How can a binder grip a surface made largely of glycine-rich strand and loop, with few side chains to hold? This site on an iron-sulfur cluster assembly accessory protein from a Thermoplasmata archaeon posed that problem, offering exposed backbone, scattered hydrophobic residues and a short helical patch. All structures and binding effects described here were computed, and none was measured.

The target sequence: MVTIEVTPSAREQVLKIMEKQGKPDSALRLYVQGGGCSGLSYGMSFDKLETGDEVAYREDGLTVVVDHASAPLLEGLKVDFLMGLEESGFKIYNPNAKETCSCGKSFSA

The starting nanobody: QWQLVESGGGLVQAGGSLRLSCTASGFTLRGFLLGWYRQTAGNEREWVAFISTRGGTLYADSVKGRFTISRDNAKNTVYLQMNSLKPEDTAVYYCAAHDVKIVTIGGPGKAYWGQGTPVTVSS

Co-folded model of the target and the binder:
Amino acid sequence: MVTIEVTPSAREQVLKIMEKQGKPDSALRLYVQGGGCSGLSYGMSFDKLETGDEVAYREDGLTVVVDHASAPLLEGLKVDFLMGLEESGFKIYNPNAKETCSCGKSFSA
Amino acid sequence: QWQLVESGGGLVQAGGSLRLSCTASGFTLRGFLLGWYRQTAGNEREWVAFISTRGGTLYADSVKGRFTISRDNAKNTVYLQMNSLKPEDTAVYYCAAHDVKIVTIGGPGKAYWGQGTPVTVSS
């Protein structure tokens, strides 16, 4: 079973968006896909819960689902929503990457 | 300076196997989501497989059951074991390391790419 954390900020923002789009009873689908310039992207959509979906989070009026095949790539992620001075957005955090080292890229010259 | 270097490509007969390796220098792969991709002349690069920081995997439908992605963090290397090879698997294969510690949905991703290793599957 896949477990995803959703912060209160992200949950509130998702529910707001679903209401504005006329989809208050939808689930939030998280997915990961390959392709494009960067080769990887995370996405979200508002869908009905389907047979075969894994429920990764269900609290306080929000259901988050993932498809069974991609669930191993989404395990343990945390979804947050951050307001910034320049832009706001949903962030995906990977707690299991705590020991990710900075690369030794040069940024001076 | 960082580098990703693929190896293990070459010529193989249909039905055969190859193991590709991709080793990083200048950074550690431990915290990255790793991927293999392939590209034929005149076509867009095609995703083949992912392996997460925790070892979870995902495969393109065209390779499921034949290819296996794995990682060895101690050797700073990701592998692609390719079995039951077909002529349509002929391509230049690339590895990539994706920084997934913090990712903005809809925003630009950050990735490190290898230079590629050619694989030819003859009939």
């Amino acid at each position: 079973m896949v477990t995803i954390e959703v912060t209160p900020s992200a949950r509130e923002q998702v529910l707001k968006i679903m209401e504005k789009q006329g989809k208050p009873d939808s689930a939030l689908r998280l997915y990961v896909q390959g392709g494009g310039c960067s080769g990887l992207s995370y996405g979200m959509s508002f869908d009905k819960l389907e047979t075969g979906d894994e429920v990764a989070y269900r609290e306080d009026g929000l259901t988050v689902v993932v498809d069974h095949a991609s669930a191993p790539l989404l395990e343990g992620l945390k979804v947050d929503f951050l307001m910034g001075l320049e832009e706001s957005g949903f962030k995906i955090y990977n707690p299991n990457a705590k020991e990710t080292c900075s690369c030794g890229k040069s940024f001076s010259a | 300076q960082w580098q990703l270097v693929e190896s293990g490509g070459g010529l193989v007969q249909a039905g055969g196997s190859l193991r590709l390796s991709c080793t990083a220098s200048g950074f550690t792969l431990r915290g990255f989501l790793l991927g293999w991709y392939r590209q034929t002349a005149g076509n867009e690069r095609e995703w083949v497989a992912f392996i997460s920081t925790r070892g979870g995997t995902l495969y393109a439908d065209s390779v499921k059951g034949r290819f296996t992605i794995s990682r060895d963090n101690a050797k700073n290397t990701v592998y692609l074991q390719m079995n039951s090879l077909k002529p349509e698997d002929t391509a230049v294969y690339y590895c990539a390391a994706h920084d997934v510690k913090i990712v903005t949905i809809g925003g630009p991703g950050k990735a490190y790419w290898g230079q590629g290793t050619p694989v030819t599957v003859s009939s």

Residues are numbered sequentially along each chain, without an antibody scheme, and mutations always refer to the binder. Initially, the binder's CDR3 ran along target F90 to N94 through backbone hydrogen bonds, CDR2 covered target L73, and framework aromatics lay against target G34 and G39. Each mutant was compared with its parent, the best design up to that point.

In G31R+S52L, the original glycine had grazed target A97 and T100, and the serine had rested on target L73. The modelled interaction got much weaker. No reliable pose emerged, so crowding by either larger side chain was only a possible explanation.

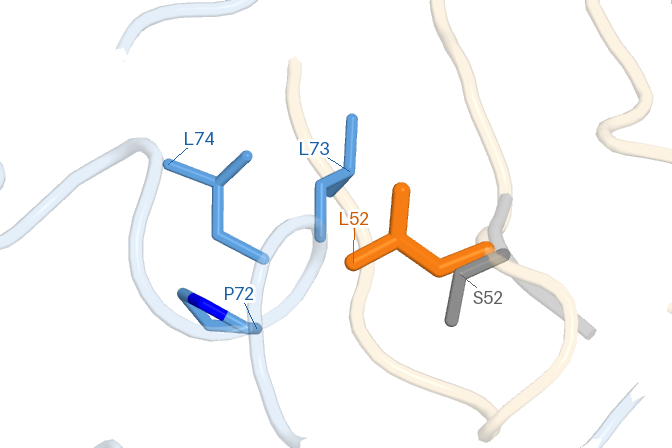
S52L is overlaid on the parent's pose near target P72, L73 and L74, with the old side chain gray, the new one orange and target residues blue. Only one of the repeated predictions is pictured each time, with dashes for its possible hydrogen bonds; some don't hold up in repeat predictions, and the text doesn't count them.

S52Y+R54Y put aromatic rings at positions that had touched target L73 and N96, respectively. The pair was predicted to be severely damaging. The binder could not be placed with confidence, perhaps because CDR2 lacked room for the rings.

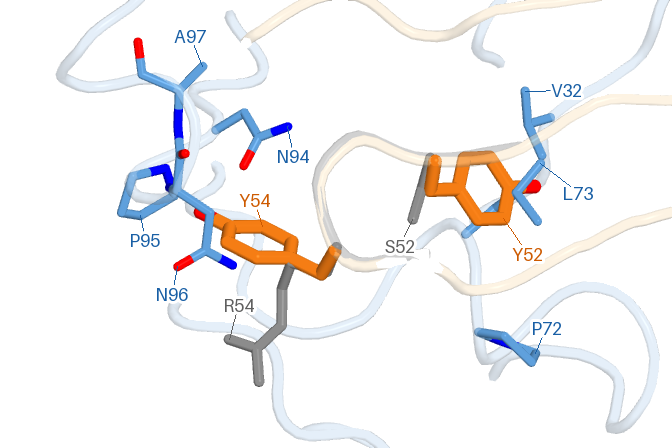
S52Y+R54Y is overlaid on the parent's pose near target P72, L73 and N96.

S52Y+Y112F combined the same tyrosine beside target L73 with a mutation at a residue that had only brushed target K105. The modelled interface deteriorated sharply, leaving no dependable pose. Every mutant so far had enlarged binder S52, making it the common suspect, although it had never changed alone.

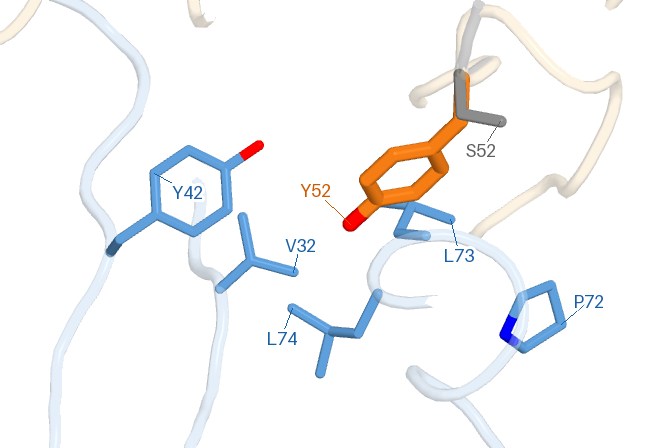
S52Y is overlaid on the parent's pose among target V32, Y42 and L73.

R54V+G109A shortened an arginine lying against target N96 and added a methyl group to a glycine that skimmed target S38. This was predicted to stabilize the complex, and the mutant became the parent. Binder V54 kept the N96 contact, binder T53 settled against target N96 and A97, and binder A109 formed a backbone hydrogen bond with target L40. Valine may have let CDR2 sit closer while alanine restrained CDR3, but their contributions could not be separated.

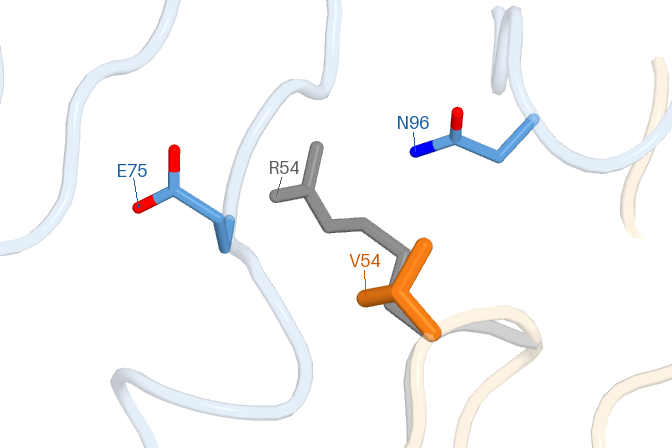
R54V is shown with target E75 and N96.

T53Y+I105S altered that threonine on target N96 and A97, along with an isoleucine that nestled among target G43, M44, F90 and I92 and bonded to the F90 backbone. The modelled interaction became far weaker, with no trustworthy pose. Serine probably left a hydrophobic patch uncovered, though the tyrosine could also have clashed.

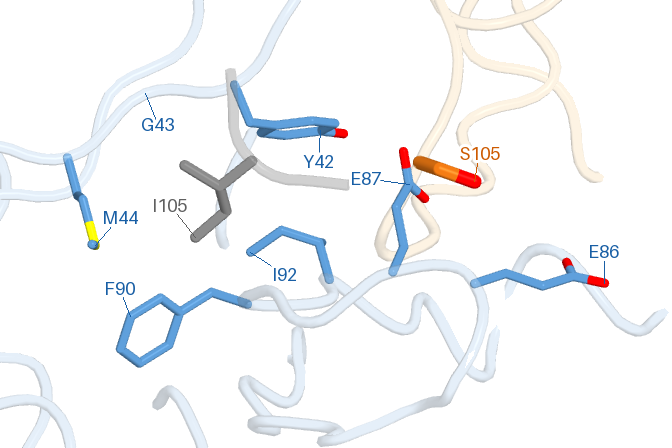
I105S is overlaid on the parent's pose near target M44, F90 and I92.

V100L+V103L lengthened valines that both touched target Y42, the second also pairing its backbone with target I92. The mutations were predicted to destabilize the complex greatly, and the binding geometry became uncertain. Leucine is longer than valine and less inclined to form strands, so either fit or backbone shape may have suffered.

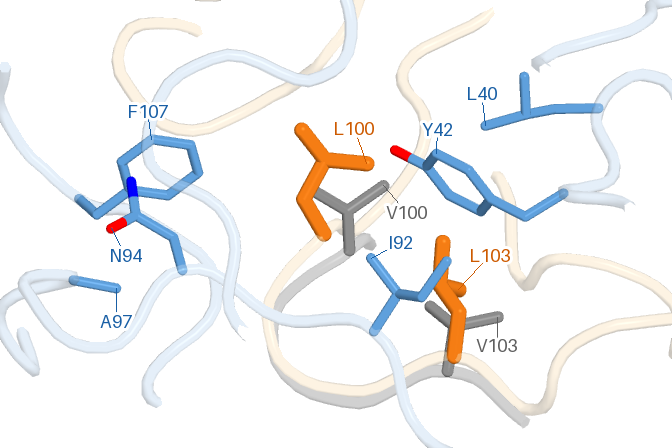
V100L+V103L is shown with target L40, Y42, I92 and N94.

T104W+A111Y replaced a threonine hydrogen-bonded to target K91 and an alanine at the edge of target S38. The prediction was strongly damaging, and no convincing pose was found. Loss of the polar contact or excess bulk in CDR3 could have been responsible.

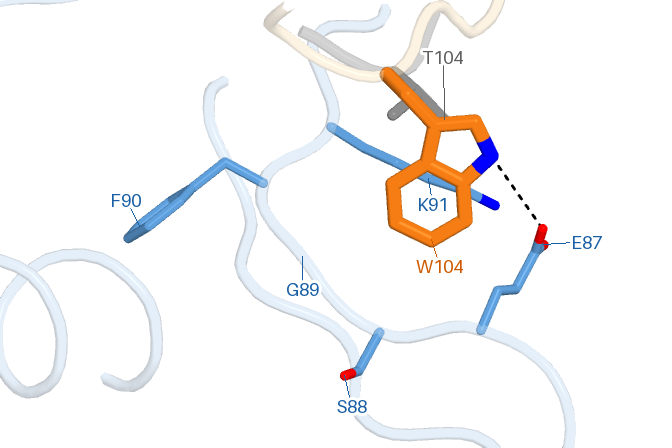
T104W is shown beside target E87 through K91.

G55N+I102E changed a glycine with no lasting target contact and an isoleucine lying on target Y93. The pair was predicted to be tolerated, with no clear gain, so the parent stayed. Binder N55 found no steady partner, E102 still lay on target Y93, and binder T53 lost target A97. Glutamate's methylene groups may have stood in for isoleucine against the ring.

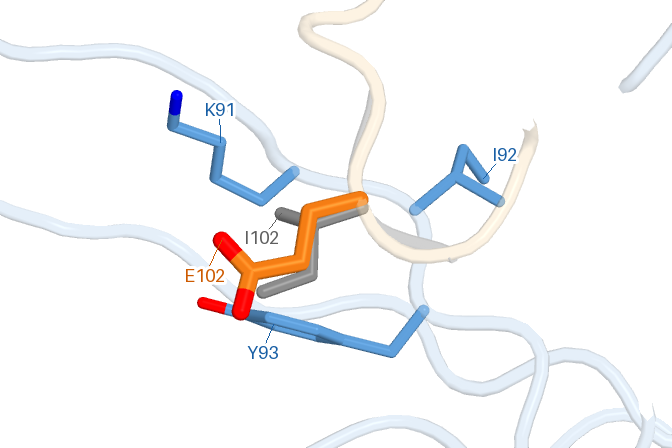
I102E is shown with target K91, I92 and Y93.

In K101F+G107V, the lysine had touched target A97 and bonded to the backbone of target N94, while the glycine had grazed target S41 and Y42. The modelled interaction got stronger, and both mutations were carried forward. Binder F101 kept the lysine's contacts and extended to target K98 and E99, whereas V107 only brushed target S41. Binder R45 gained target G36 and binder V103 packed against target I92, but binder H98 and V100 loosened from target G39 and Y42, respectively. Broader packing or a stiffer loop could have explained the gain.

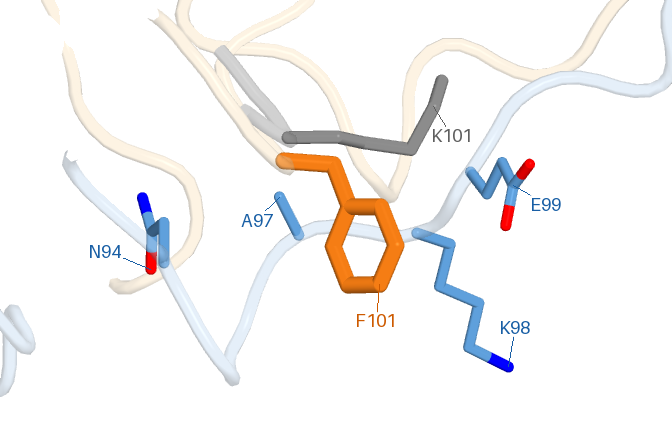
K101F is shown with target N94, A97, K98 and E99.

S52M+H98L replaced the serine, now only skimming target P72 and L73, and a histidine resting on target L40. The modelled interface deteriorated badly, with no reliable pose. This again fitted a size limit at binder position 52, although losing the histidine ring may also have mattered.

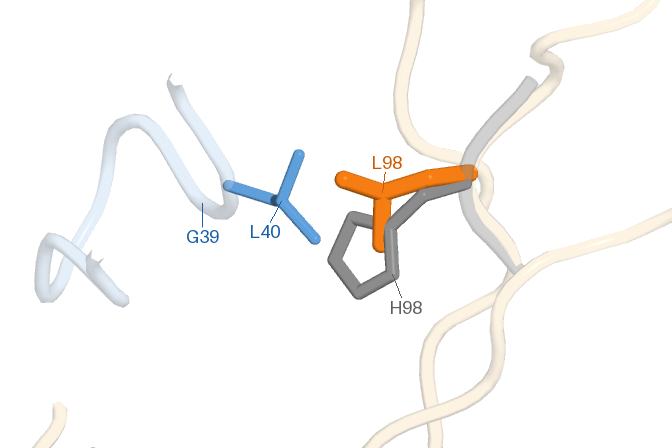
H98L is overlaid on the parent's pose beside target G39 and L40.

L58I+K110H altered a leucine set against target A69, S70 and L73 and a lysine with no steady partner. Predicted binding became much weaker, and the pose was unresolved. Moving the side chain's branch point might have spoiled the fit against the helix, but the contacts did not explain so large an effect.

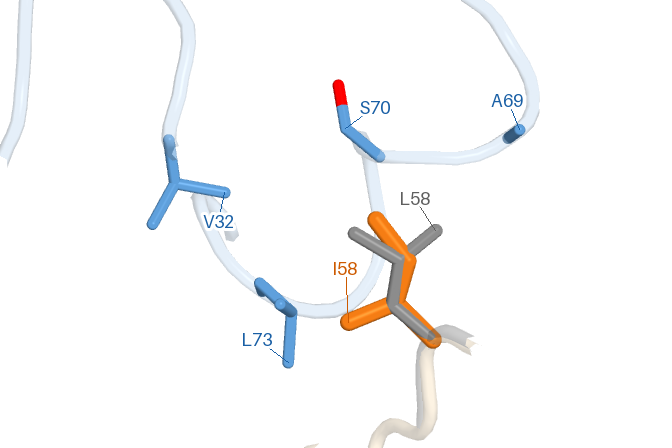
L58I is overlaid on the parent's pose near target A69, S70 and L73.

F101K+V103T restored lysine where phenylalanine had covered target A97 to E99, and replaced the valine on target Y42 and I92. This was predicted to be advantageous and gave the next parent. Both positions kept their backbone bonds, to target N94 and I92, and binder T103 still touched target Y42. The phenylalanine's packing disappeared, while binder S52 returned to target L73. The ring was therefore dispensable here. Threonine may have suited a partly exposed strand by keeping valine's branched shape while adding polarity, though it was not tested alone.

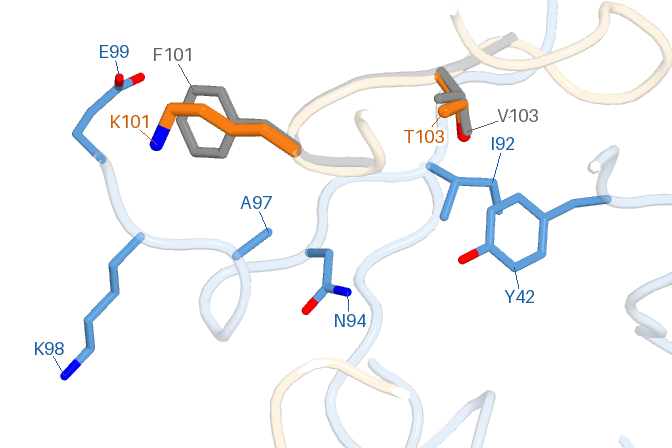
F101K+V103T is shown with target Y42, I92, N94 and A97 to E99.

F50Y+G56T added a hydroxyl to the ring lying on target Q33, G34, L40 and L73, and enlarged a glycine that grazed target P72 and L73. The modelled interaction weakened. Binder T56 touched target P72 and hydrogen-bonded to its backbone, but binder positions 50, 52 and 58 lost target Q33, L73 and S70, respectively. The new bond seemingly could not repay the disturbed CDR2 packing.

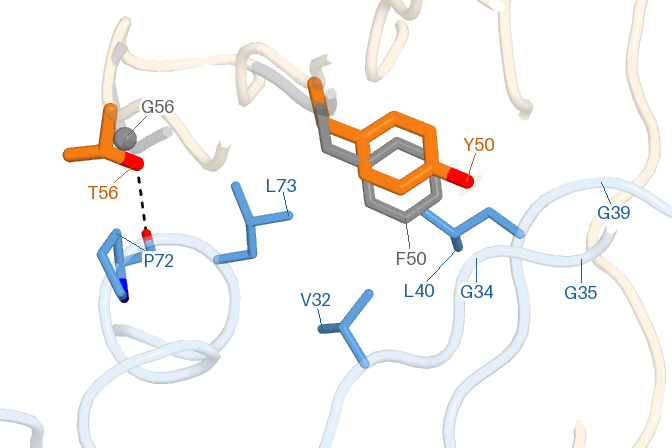
F50Y+G56T is shown with target G34, L40, P72 and L73.

G56P+T104V changed the same glycine near target P72 and the threonine bonded to target K91. The pair was predicted to destabilize the complex. Binder P56 met target P72, V104 touched target K91 without the hydrogen bond, and binder S52 slipped off target L73. The missing hydroxyl and a distorted CDR2 turn were both plausible causes.

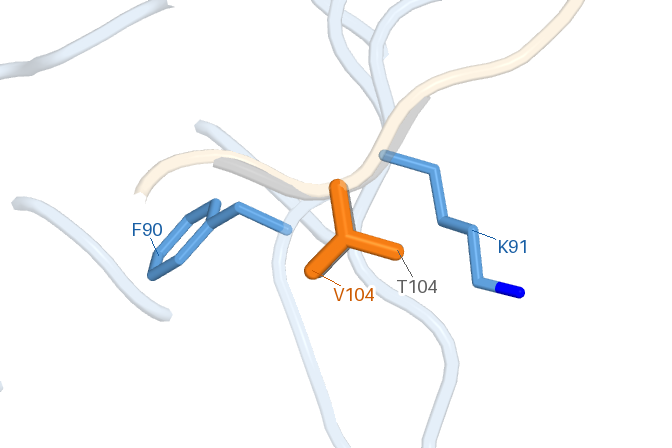
T104V is shown with target F90 and K91.

T28Y+S52D replaced a threonine without a steady target contact and the serine on target L73. It was predicted to be highly damaging, and no credible pose remained. Aspartate would have put charge beside a hydrophobic residue and, like the other replacements for binder S52, probably needed more room.

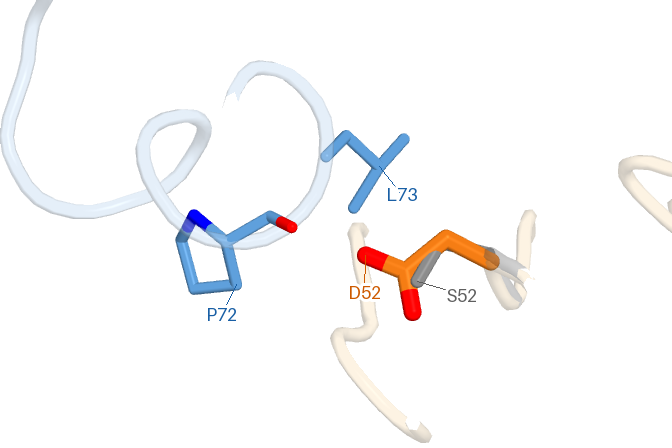
S52D is overlaid on the parent's pose beside target P72 and L73.

L33Y+A109I enlarged residues that both engaged target L40, the leucine through packing and the alanine through its backbone. The modelled interface deteriorated. Yet both contacts survived, binder Y33 hydrogen-bonded to target N94 and the L73 backbone, and binder I109 spread over target L40 to Y42. Alongside other gains, binder R45 lost target G36 and binder F50 lost target Q33. The added contacts may have cost more in strain or desolvation than they returned.

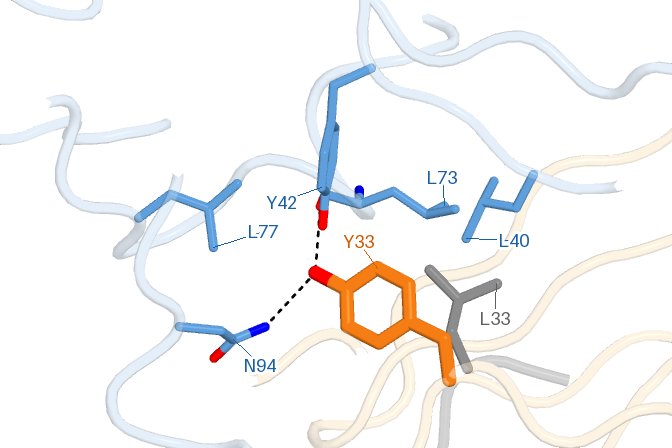
L33Y is shown with target L40, Y42, L73 and N94.

G56L+H98W added bulk at the glycine bordering target P72 and L73 and at the histidine on target L40. The modelled interaction got far weaker. Binder L56 reached target P72 and E75, and W98 stayed on target L40. Despite new contacts elsewhere, binder Y37, R45 and W47 lost target G39, G36 and G34, respectively, suggesting that the framework had shifted along the glycine-rich segment.

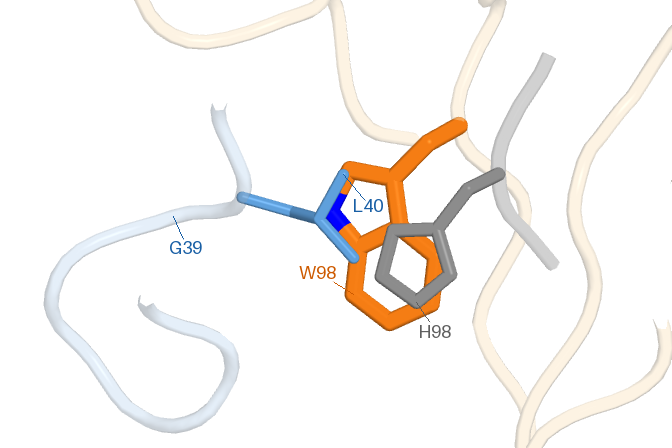
H98W is shown with target G39 and L40.

V54S+V100Q made polar a valine on target N96 and another lightly touching target L40, Y42, N94 and A97. This was predicted to destabilize the complex severely. Binder Q100 hydrogen-bonded to target Y42 and took over the backbone bond to target N94 from binder K101. Binder S54 merely grazed target P72, and binder T53 lost target N96 and A97. Altered strand pairing, a released CDR2, or both probably outweighed the new bonds.

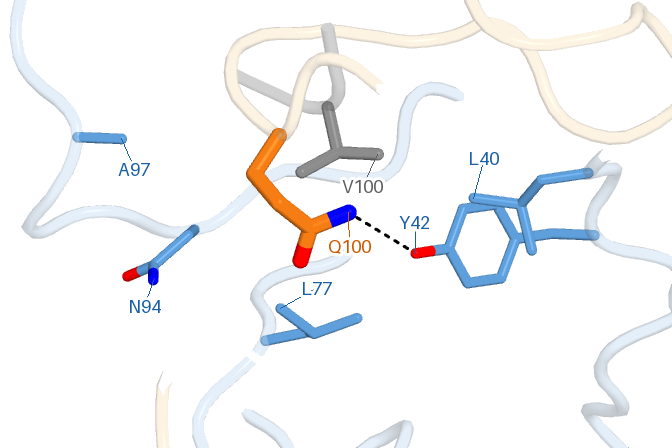
V100Q is shown with target L40, Y42, N94 and A97.

The best design overall carried R54V+V103T+G107V+G109A, with lysine restored at position 101. Its modelled interaction was far stronger than the starting nanobody's, and its interface was predicted with confidence.

Its sequence: QWQLVESGGGLVQAGGSLRLSCTASGFTLRGFLLGWYRQTAGNEREWVAFISTVGGTLYADSVKGRFTISRDNAKNTVYLQMNSLKPEDTAVYYCAAHDVKITTIGVPAKAYWGQGTPVTVSS

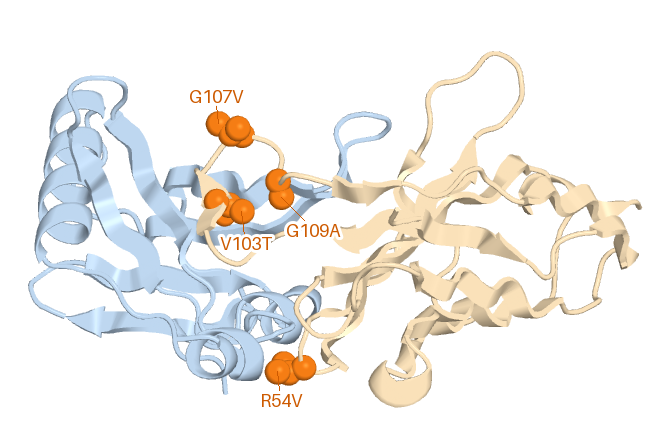
The whole final complex is shown with the target pale blue, the binder pale orange and side chains that differ from the start as orange spheres.

Taken together, the predictions favored a binder that answered exposed backbone with backbone. Binder K101, T103, I105, G106 and A109 paired with target N94, I92, F90, Y42 and L40, respectively. The preferred CDR3 side chains were mostly compact and branched: valine at 100 and 107, threonine at 103, a threonine hydroxyl at 104 for target K91, and hydrophobic isoleucine at 105, with a small alanine at 109. Binder positions 101 and 102 appeared more permissive, accepting charged or hydrophobic residues.

Around that strand, the predictions favored binder Y37, R45, W47 and W113 against the target's glycines, and binder L33, F50 and H98 around target L40. In CDR2 they favored a small S52 and an unchanged L58 at target L73, T53 and V54 at target N96, and glycine at 56. Because mutations came in pairs, these individual preferences remained inferences. The changes to avoid were enlarging binder positions 52, 56 or 100, removing the hydroxyl at 104 or the hydrophobic side chain at 105, and adding contacts at the expense of existing packing.